# Side-chain replacements in a minibinder against a DUF3168 protein

Our target is a DUF3168 domain-containing protein from Comamonadaceae.

Here is its sequence: MSNAADKCPNGVPFELGRILIDALRADSGLAGVSVLDNPERASALADGERLVFLEEQRDVPLDDPGQVQQRIYHFSVGVIARTESARLQAHGDYRLVKRILRNDCMKLITAAGVRLDGKGLLEGEVRYRLENIDVGGSLVLGAFSIEYRDPS

And here is the starting minibinder: MTEHEERFRGLYRLLARFFALNLGWPATDEQIDEIADEVVEEVNPQEDPEPALDGDDAARRIVKRRAQ

Folding the sequences together gives this model.
């Protein structure tokens, strides 16, 4: 009878964030792409740069039950491309990010002892900032959530 | 500033830099910091249910205004 709290001593939300960023950084399709974990002091973006960033948002309880609590972990992932075909690149990079989240991350989360609930990963609103003034680049920013159970 | 606000301030700095570059505005690091602070004040990420998305909208508007 072990629970996620025993297997995730720093808390499940911390472990979720760590798994997400590690999987993004490990994927060969993002080789050479800068992957930022909760950016703090981002410097200027270079011409031709491709960037992925993850921002943790909140972890919300869905009920207040006894021993097992259903929760939703919210985060955002953005991709930026300053390549010549920036719009195409940003859409492609975002599709790759979604594949990594749905396939690799969900397997790793389960292997870490976290019990996914509902559909697990859900994609929320996706925003596009596809401006090319002076080859400035394109941004795709997606909101995501992971529903899970935490045996407090 | 709380740890939560500092995390989103970092994101807002990144977005502000992105939008400034898109406008061709060579904003200084100090100007980007000021924009990030203004976005934090407008969005209030501790209470906003969508601080990343609302910050994206706010950063775009504030950068555009300051670049003029």
């Amino acid at each position: 009878m072990s629970n996620a709290a025993d297997k995730c001593p720093n808390g499940v939300p911390f472990e979720l964030g760590r798994i997400l960023i590690d999987a993004l950084r490990a994927d060969s399709g993002l080789a050479g792409v800068s992957v930022l974990d909760n950016p703090e002091r981002a410097s200027a973006l270079a011409d031709g740069e491709r960037l992925v960033f993850l921002e943790e948002q909140r972890d919300v309880p869905l009920d207040d039950p006894g021993q097992v609590q259903q929760r939703i972990y919210h985060f955002s992932v953005g991709v930026i491309a300053r390549t010549e075909s920036a719009r195409l690149q940003a859409h492609g990079d975002y599709r790759l990010v979604k594949r990594i989240l749905r396939n690799d991350c969900m397997k790793l989360i389960t292997a870490a002892g976290v019990r996914l609930d509902g559909k697990g990963l859900l994609e929320g609103e996706v925003r596009y900032r596809l401006e090319n003034i002076d080859v400035g680049g394109s941004l795709v920013l997606g909101a995501f959530s992971i529903e899970y159970r935490d045996p407090s | 500033m709380t740890e939560h606000e500092e995390r989103f301030r970092g994101l807002y700095r990144l977005l502000a830099r992105f939008f400034a570059l898109n406008l061709g505005w060579p904003a200084t690091d100090e100007q980007i910091d000021e924009i990030a602070d203004e976005v934090v004040e407008e969005v209030n990420p501790q209470e906003d249910p969508e601080p990343a998305l609302d910050g994206d909208d706010a950063a775009r508007r504030i950068v555009k205004r300051r670049a003029q």

Every structure we discuss, and every verdict on whether binding rises, falls or holds steady, is computed rather than measured.

## R7H/F18Q

We begin in the binder's first helix, with R7H/F18Q. Arg7 hydrogen-bonds to target Asn38 and forms a salt bridge with Glu56, while binder Phe18 lies against target Leu45, Ile80 and the stretch from Gly137 to Leu139.

This mutant is predicted to be severely damaging, so the start remains the running best. No reliable bound arrangement emerges. A polar amide probably suits that greasy patch poorly, though losing the arginine may matter too.

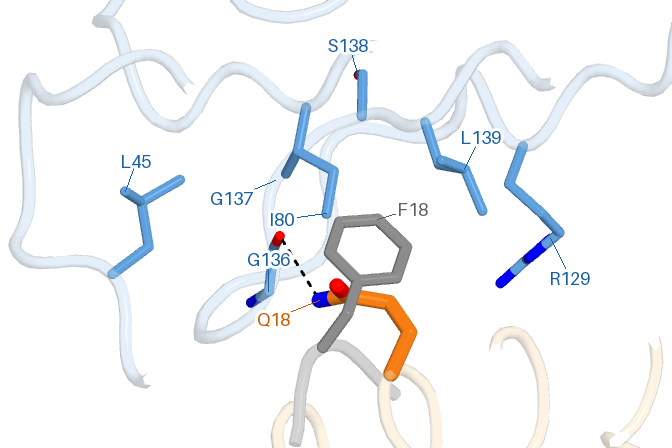
F18Q, with the old side chain in gray, the new one in orange, and target residues including Leu45, Ile80 and Leu139 in blue. In every panel, a dashed line is a polar contact in that particular model; a bond that most other predictions lack is treated as absent in the text.

## L53F/R60E

Now we move to the third helix for L53F/R60E. Binder Leu53 rests on target Glu125, Arg127 and Leu141, and its backbone hydrogen-bonds to Arg127. Binder Arg60 presses against target Arg129, positive beside positive.

The pair is predicted to stabilize the complex, and we carry both replacements forward as the running best. The phenylalanine keeps the leucine's contacts and also reaches target Gly142 and Ala143, while the glutamate forms a salt bridge with Arg129. Turning repulsion into attraction is a plausible reason for the gain, but we cannot divide the credit.

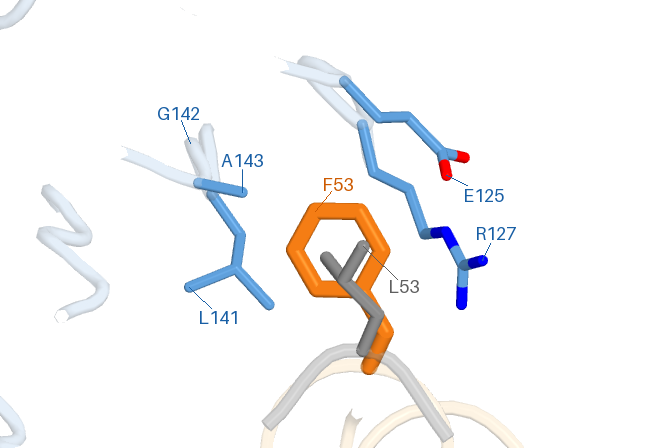
L53F beside target Glu125, Arg127, Leu141, Gly142 and Ala143.

## F18T/A52E

Consider F18T/A52E. In the running best, Phe18 contacts target Ile80, Arg129 and Gly137 through Leu139, whereas binder Ala52 only grazes target Gln57, Ser76 and Leu141.

The predicted effect is strongly negative. The binder docks differently, with its Thr18 against target Ala111 and Ala112 and its Glu52 finding no consistent partner. Threonine may be too small to fill the ring's place, or glutamate may fit badly where alanine sits.

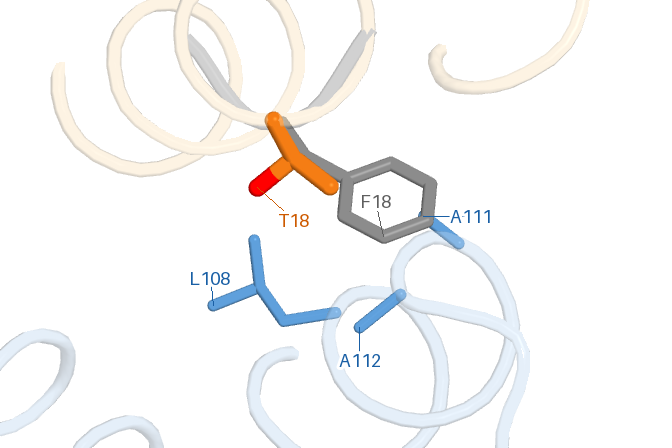
F18T near target Leu108, Ala111 and Ala112, with the old binder laid onto the new pose.

## F53K/E60W

F53K/E60W revisits the positions we have just adopted. Binder Phe53 covers target Glu125, Arg127 and Leu141 through Ala143, and binder Glu60 pairs with target Arg129.

These replacements are predicted to destabilize the complex greatly, and the binder cannot be placed with any certainty. Lysine would bring a positive charge close to target Arg127, and tryptophan cannot keep the salt bridge. Either could be responsible.

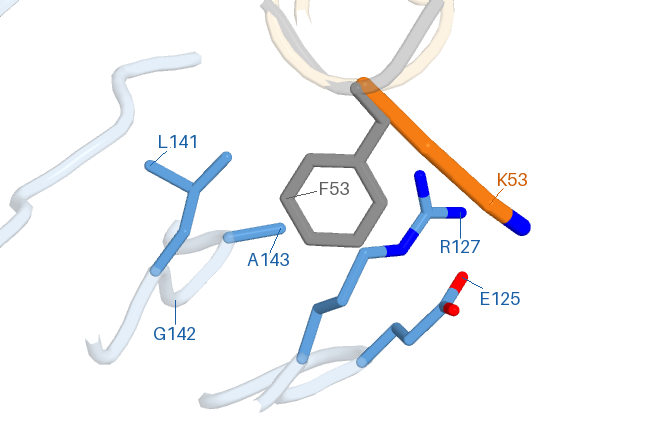
F53K laid onto the earlier pose, near target Glu125, Arg127 and Leu141.

## L21E/G24V

With L21E/G24V we go to the end of the first helix and the loop beyond it. Binder Leu21 leans on target Leu45 and Arg82, while binder Gly24 has no lasting contact.

The predicted effect is negative, so we keep neither. Glu21 gains a salt bridge with target Arg82 but gives up Leu45, and Val24 merely brushes target Val135. Binder Leu11 also loses target Pro39. Perhaps the new ion pair does not repay the lost nonpolar packing, or perhaps the loop needs glycine's flexibility.

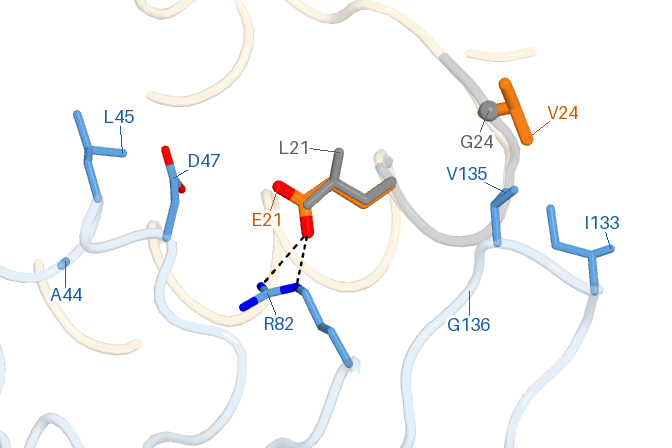
L21E/G24V with target residues including Leu45, Arg82 and Val135.

## L14M/E60L

Next comes L14M/E60L. Binder Leu14 nestles among the target's Pro39, Ala42, Leu45, Leu51, Phe53 and Ile80, and binder Glu60 makes its salt bridge to target Arg129.

The mutant is predicted to be highly damaging. The binder adopts another orientation, where its Met14 meets target Gln57 and its Leu60 scarcely reaches Arg129. The hydrophobic cluster may prefer branched leucine to flexible methionine, but the missing charge is an equally reasonable explanation.

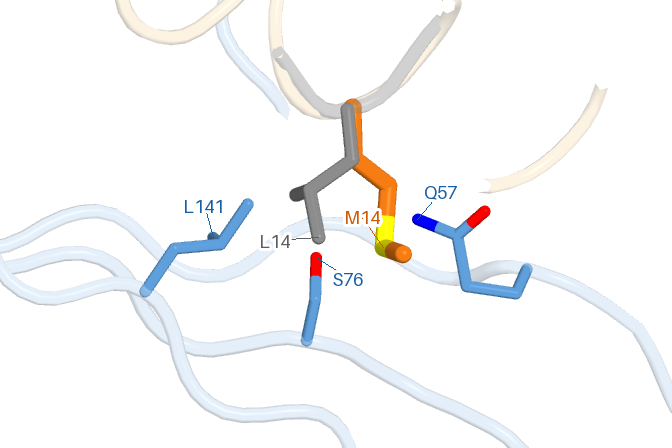
L14M near target Gln57, Ser76 and Leu141, with the old binder laid onto the new pose.

## L21P/N22S

L21P/N22S changes neighbors in the first helix. Leu21 touches target Leu45 and Arg82, and Asn22 sits against target Gly136.

Here the predicted effect is negative and large, and we have no dependable structure to inspect. Proline lacks the amide hydrogen that a helix uses for bonding, so it may distort this turn. The shorter serine may also fall short of the target loop.

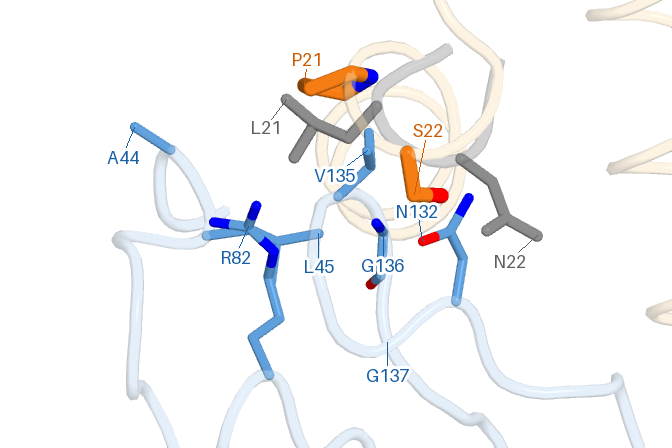
L21P/N22S superimposed on the earlier pose, beside target Leu45, Arg82 and Gly136.

## G10I/F18E

What about G10I/F18E? Binder Gly10 is in glancing contact with target Pro39 and Glu40, and binder Phe18 occupies the patch around target Ile80 and Leu139.

The pair is predicted to destabilize the complex severely, with no well-defined binding mode. Burying a carboxylate on a largely nonpolar surface is probably costly, and isoleucine could crowd a spot where glycine lets the helix come close.

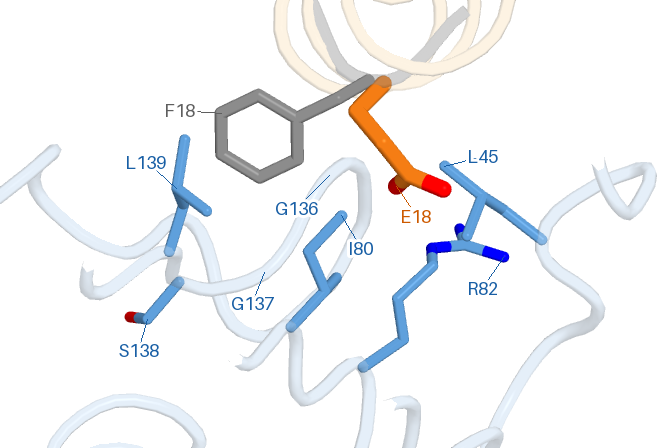
F18E laid onto the earlier pose, among target Leu45, Ile80, Arg82 and Leu139.

## F8K/L21Y

F8K/L21Y takes one ring away and adds another. Binder Phe8 lies across target Glu55 and Gln57, and binder Leu21 meets target Leu45 and Arg82.

This is predicted to be very damaging, and no trustworthy placement results. You might expect lysine to pair with Glu55, but a flat ring can pack against the carbon atoms of polar side chains, and that may be worth more. Tyrosine could also be too bulky at position 21.

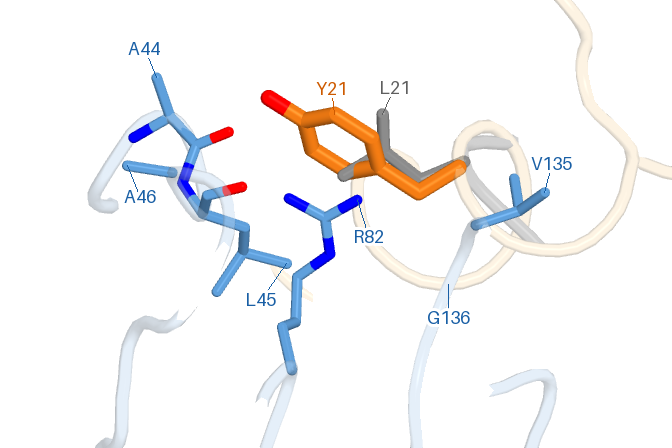
L21Y superimposed on the earlier pose, near target Leu45, Arg82 and Val135.

## E50P/E60R

E50P/E60R removes two acids from the binder. Glu50, in a loop, sits near the like charge of target Glu125, while Glu60 faces the opposite charge of target Arg129.

The predicted effect is strongly negative. Pro50 makes no persistent contact, and Arg60 again puts a positive charge beside target Arg129. The binder shifts, and its Arg7, Leu11 and Leu14 lose target Asn38, Pro39 and Leu45, respectively. Renewed repulsion likely contributes, although proline may also reshape the loop.

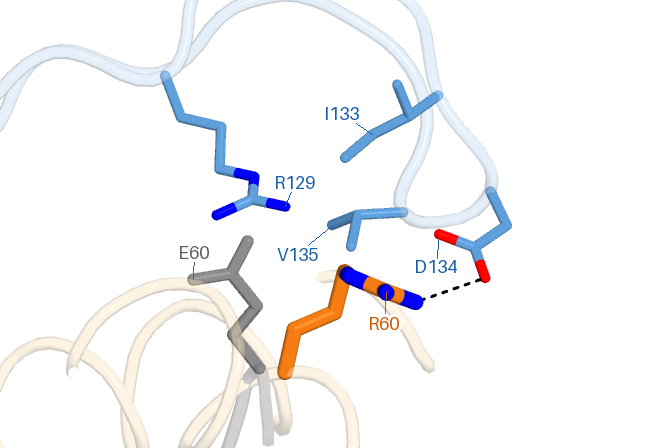
E60R with target Arg129, Ile133, Asp134 and Val135.

## R7K/F53Q

Now take R7K/F53Q. In the running best, Arg7 rests against target Asn38, and binder Phe53 spans the strands carrying target Arg127 and Leu141.

The mutant is predicted to destabilize the complex by a wide margin. Its position on the target is unresolved, so contacts cannot tell us why. Glutamine may be too polar to lie over Leu141, and lysine, though it keeps the charge, lacks arginine's flat guanidinium group.

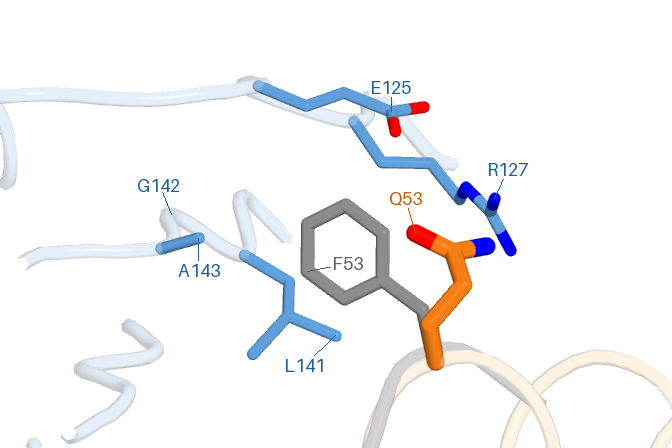
F53Q laid onto the earlier pose, beside target Glu125, Arg127 and Leu141.

## R17K/E60I

In R17K/E60I, we replace binder Arg17, which lies along target Leu45, and binder Glu60, the partner of target Arg129.

The combination is predicted to be severely damaging, and it yields no convincing complex. Arginine to lysine is chemically mild, so suspicion falls on the loss of the acid, though this mutant does not test that alone.

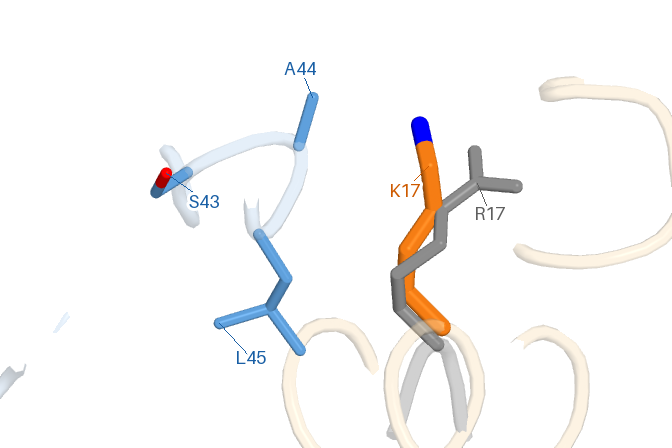
R17K superimposed on the earlier pose, next to target Ser43, Ala44 and Leu45.

## F18Y/P49W

F18Y/P49W makes two binder side chains larger. Phe18 fits between target Ile80, Arg129 and Gly137 through Leu139, and the backbone of Pro49 hydrogen-bonds to target Arg58.

The predicted effect is sharply negative, and the binder finds no definite seat. The phenylalanine site may have no room or partner for an added hydroxyl. Alternatively, exchanging rigid proline for bulky tryptophan may upset the loop.

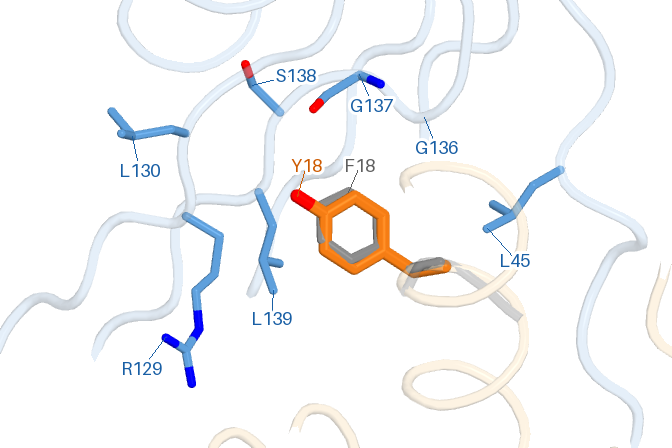
F18Y laid onto the earlier pose, among target Leu45, Arg129, Gly137 and Leu139.

## R17L/F53N

We turn to R17L/F53N. Binder Arg17 contacts target Leu45, and binder Phe53 covers the surface around target Arg127 and Leu141.

This pair is predicted to destabilize the complex greatly. The binder slips, leaving Leu17 against target Ala42 and Asn53 without a steady partner. Binder Leu11 and Leu14 also lose target Pro39 and Ile80, respectively. As with lysine and glutamine, a polar residue at position 53 seems a poor match, although Leu17 may share the blame.

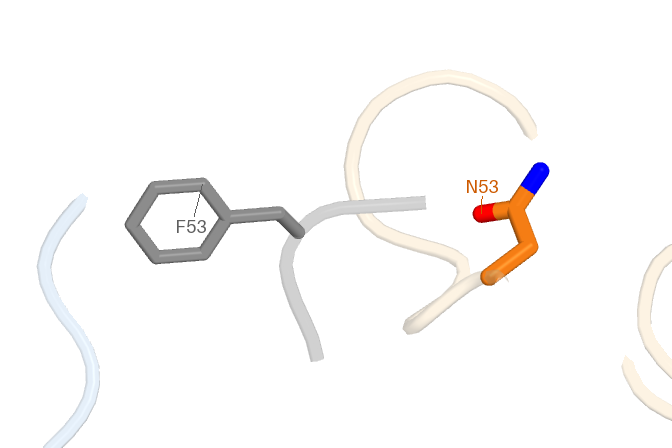
F53N with the old binder laid onto the new pose and no target residue close enough to draw.

## H4Y/F53W

H4Y/F53W puts larger aromatics at both positions. Binder His4 only skims target Gln57, while binder Phe53 reaches from target Glu125 and Arg127 across to Leu141, Gly142 and Ala143.

The mutant is predicted to be damaging, and the running best stands. Tyr4 gains a hydrogen bond to the backbone of target Gln57. Trp53 holds target Glu125 and Arg127 and adds Val126, but lets go of Leu141 through Ala143. That suggests the indole is too large to settle across both strands.

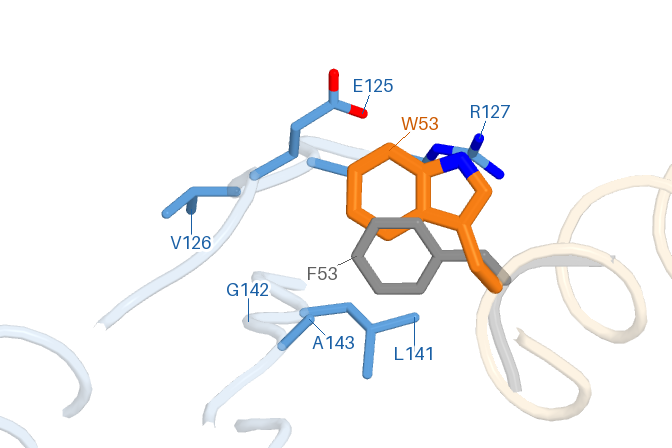
F53W with target Glu125, Val126, Arg127 and Leu141.

## P49D/D57W

P49D/D57W adds an acid to the loop and removes one from the third helix. Binder Pro49 has its backbone hydrogen bond to target Arg58, and binder Asp57 forms salt bridges with target Arg127 and Arg129.

The predicted effect is heavily negative, with no credible docked structure. Tryptophan cannot offset the charge of those arginines, which is a likely cost, and losing proline may loosen the loop as well.

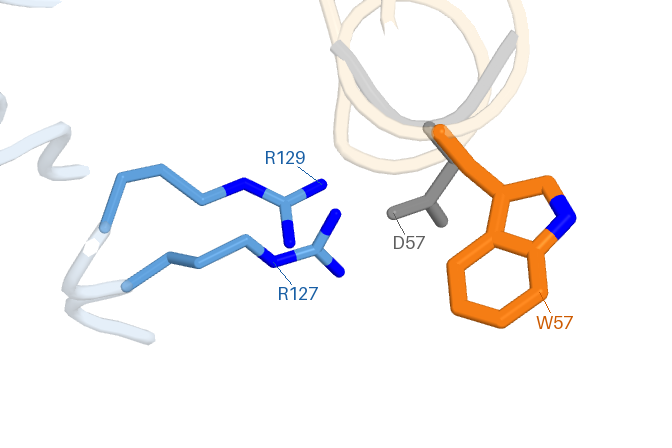
D57W superimposed on the earlier pose, beside target Arg127 and Arg129.

## H4R/D56L

Now look at H4R/D56L. Binder His4 makes only faint contact with target Gln57, and binder Asp56, like its neighbor, forms salt bridges with target Arg127 and Arg129.

This mutant is predicted to be advantageous, and both replacements join the running best. Arg4 hydrogen-bonds to the backbone of target Gln57, and Leu56 packs against target Arg129, Leu139 and Leu141. Binder Glu60 adds packing against Arg129, although binder Phe53 loses its backbone hydrogen bond to target Arg127. With binder Asp57 and Glu60 still pairing with the arginines, position 56 may be better spent covering the target's leucines. The new hydrogen bond could contribute too.

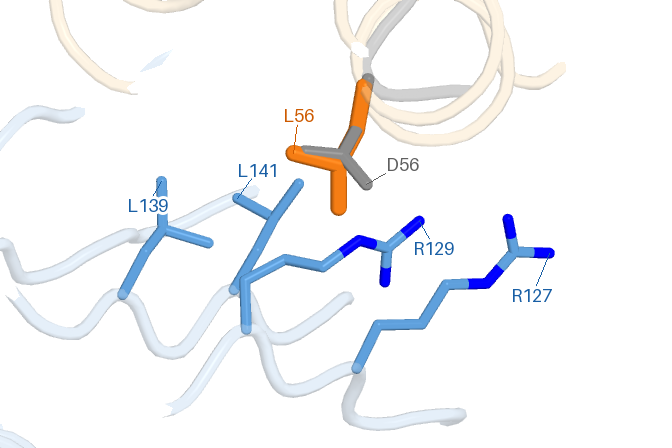
D56L among target Arg127, Arg129, Leu139 and Leu141.

## R13E/L56K

From this new running best comes R13E/L56K. Binder Arg13 has a salt bridge with target Glu40, and binder Leu56 lies on target Arg129, Leu139 and Leu141.

The replacements are predicted to destabilize the complex strongly. Glu13 loses the salt bridge and just brushes target Arg41 and Ala42. Lys56 still reaches the target leucines but not Arg129, and binder Asp57 loses its bridge to that arginine. Each replacement brings a charge toward a like charge on the target, so both may hurt.

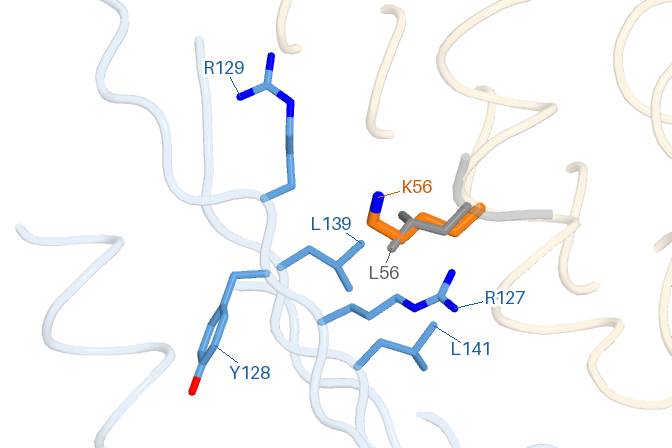
L56K with target Arg127, Arg129, Leu139 and Leu141.

## R17V/F53A

R17V/F53A shortens two binder side chains. Arg17 touches target Leu45, and binder Phe53 now rests on target Glu125, Arg127, Leu141 and Ala143.

The mutant is predicted to be tolerated, coming out about level with the running best, which we keep. Val17 still meets target Leu45, while Ala53 retains only target Arg127. Elsewhere, binder Leu14 picks up target Ala42, and binder Pro51 and Ala52 engage target Gln57 through packing and a backbone hydrogen bond, respectively. These contacts may compensate for the missing ring. At least in this setting, position 53 does not seem to need bulk.

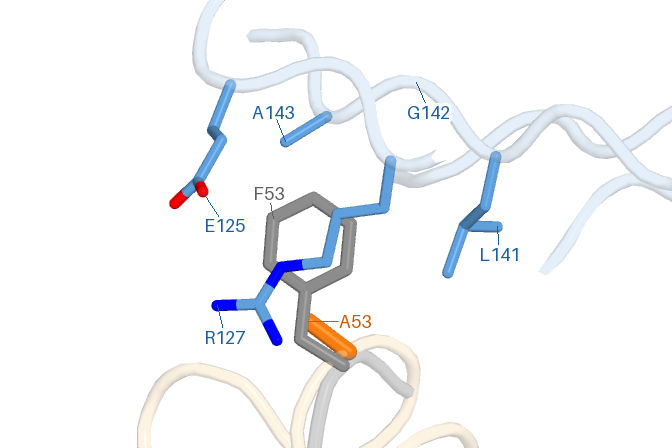
F53A beside target Glu125, Arg127, Leu141 and Ala143.

## H4R/L53F/D56L/R60E and what the target wants

The best design overall carries H4R/L53F/D56L/R60E. Together, these replacements are predicted to stabilize the complex greatly relative to the start, and the interface is modelled with confidence.

Here is its sequence: MTEREERFRGLYRLLARFFALNLGWPATDEQIDEIADEVVEEVNPQEDPEPAFDGLDAAERIVKRRAQ

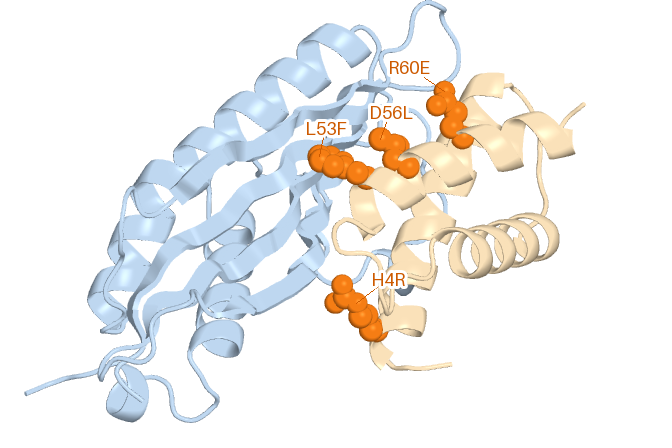
The whole final complex, with the target in pale blue, the binder in pale orange and the side chains of H4R/L53F/D56L/R60E as orange spheres.

So what does this target want? Our replacements all come in pairs, so the lessons for single positions are inferences. Along the binder's first helix, the predictions favor a hydrophobic face. Leu11 and Leu14 meet the cluster around the target's Pro39 and Phe53, Phe18 lies against target Ile80 and Leu139, and Leu21 covers target Leu45. Beside that face, binder Phe8 rests on target Glu55 and Gln57, while arginines at 4, 7 and 13 reach the target's Gln57 backbone, Glu55 and Glu40, respectively. At position 17, valine appears able to stand in for arginine.

On the third helix, the predictions favor acids at 57 and 60, facing the basic patch of target Arg127 and Arg129, with leucine at 56 over target Leu139 and Leu141. Binder position 53 does best with a nonpolar side chain no larger than phenylalanine.

What they disfavor is a polar or charged group at 18 or 53, a positive charge at 56 or 60, proline in the first helix, and giving up the acid at 57 or 60. The binder they prefer covers the target's hydrophobic patches and sets opposite charges beside the charged residues around them.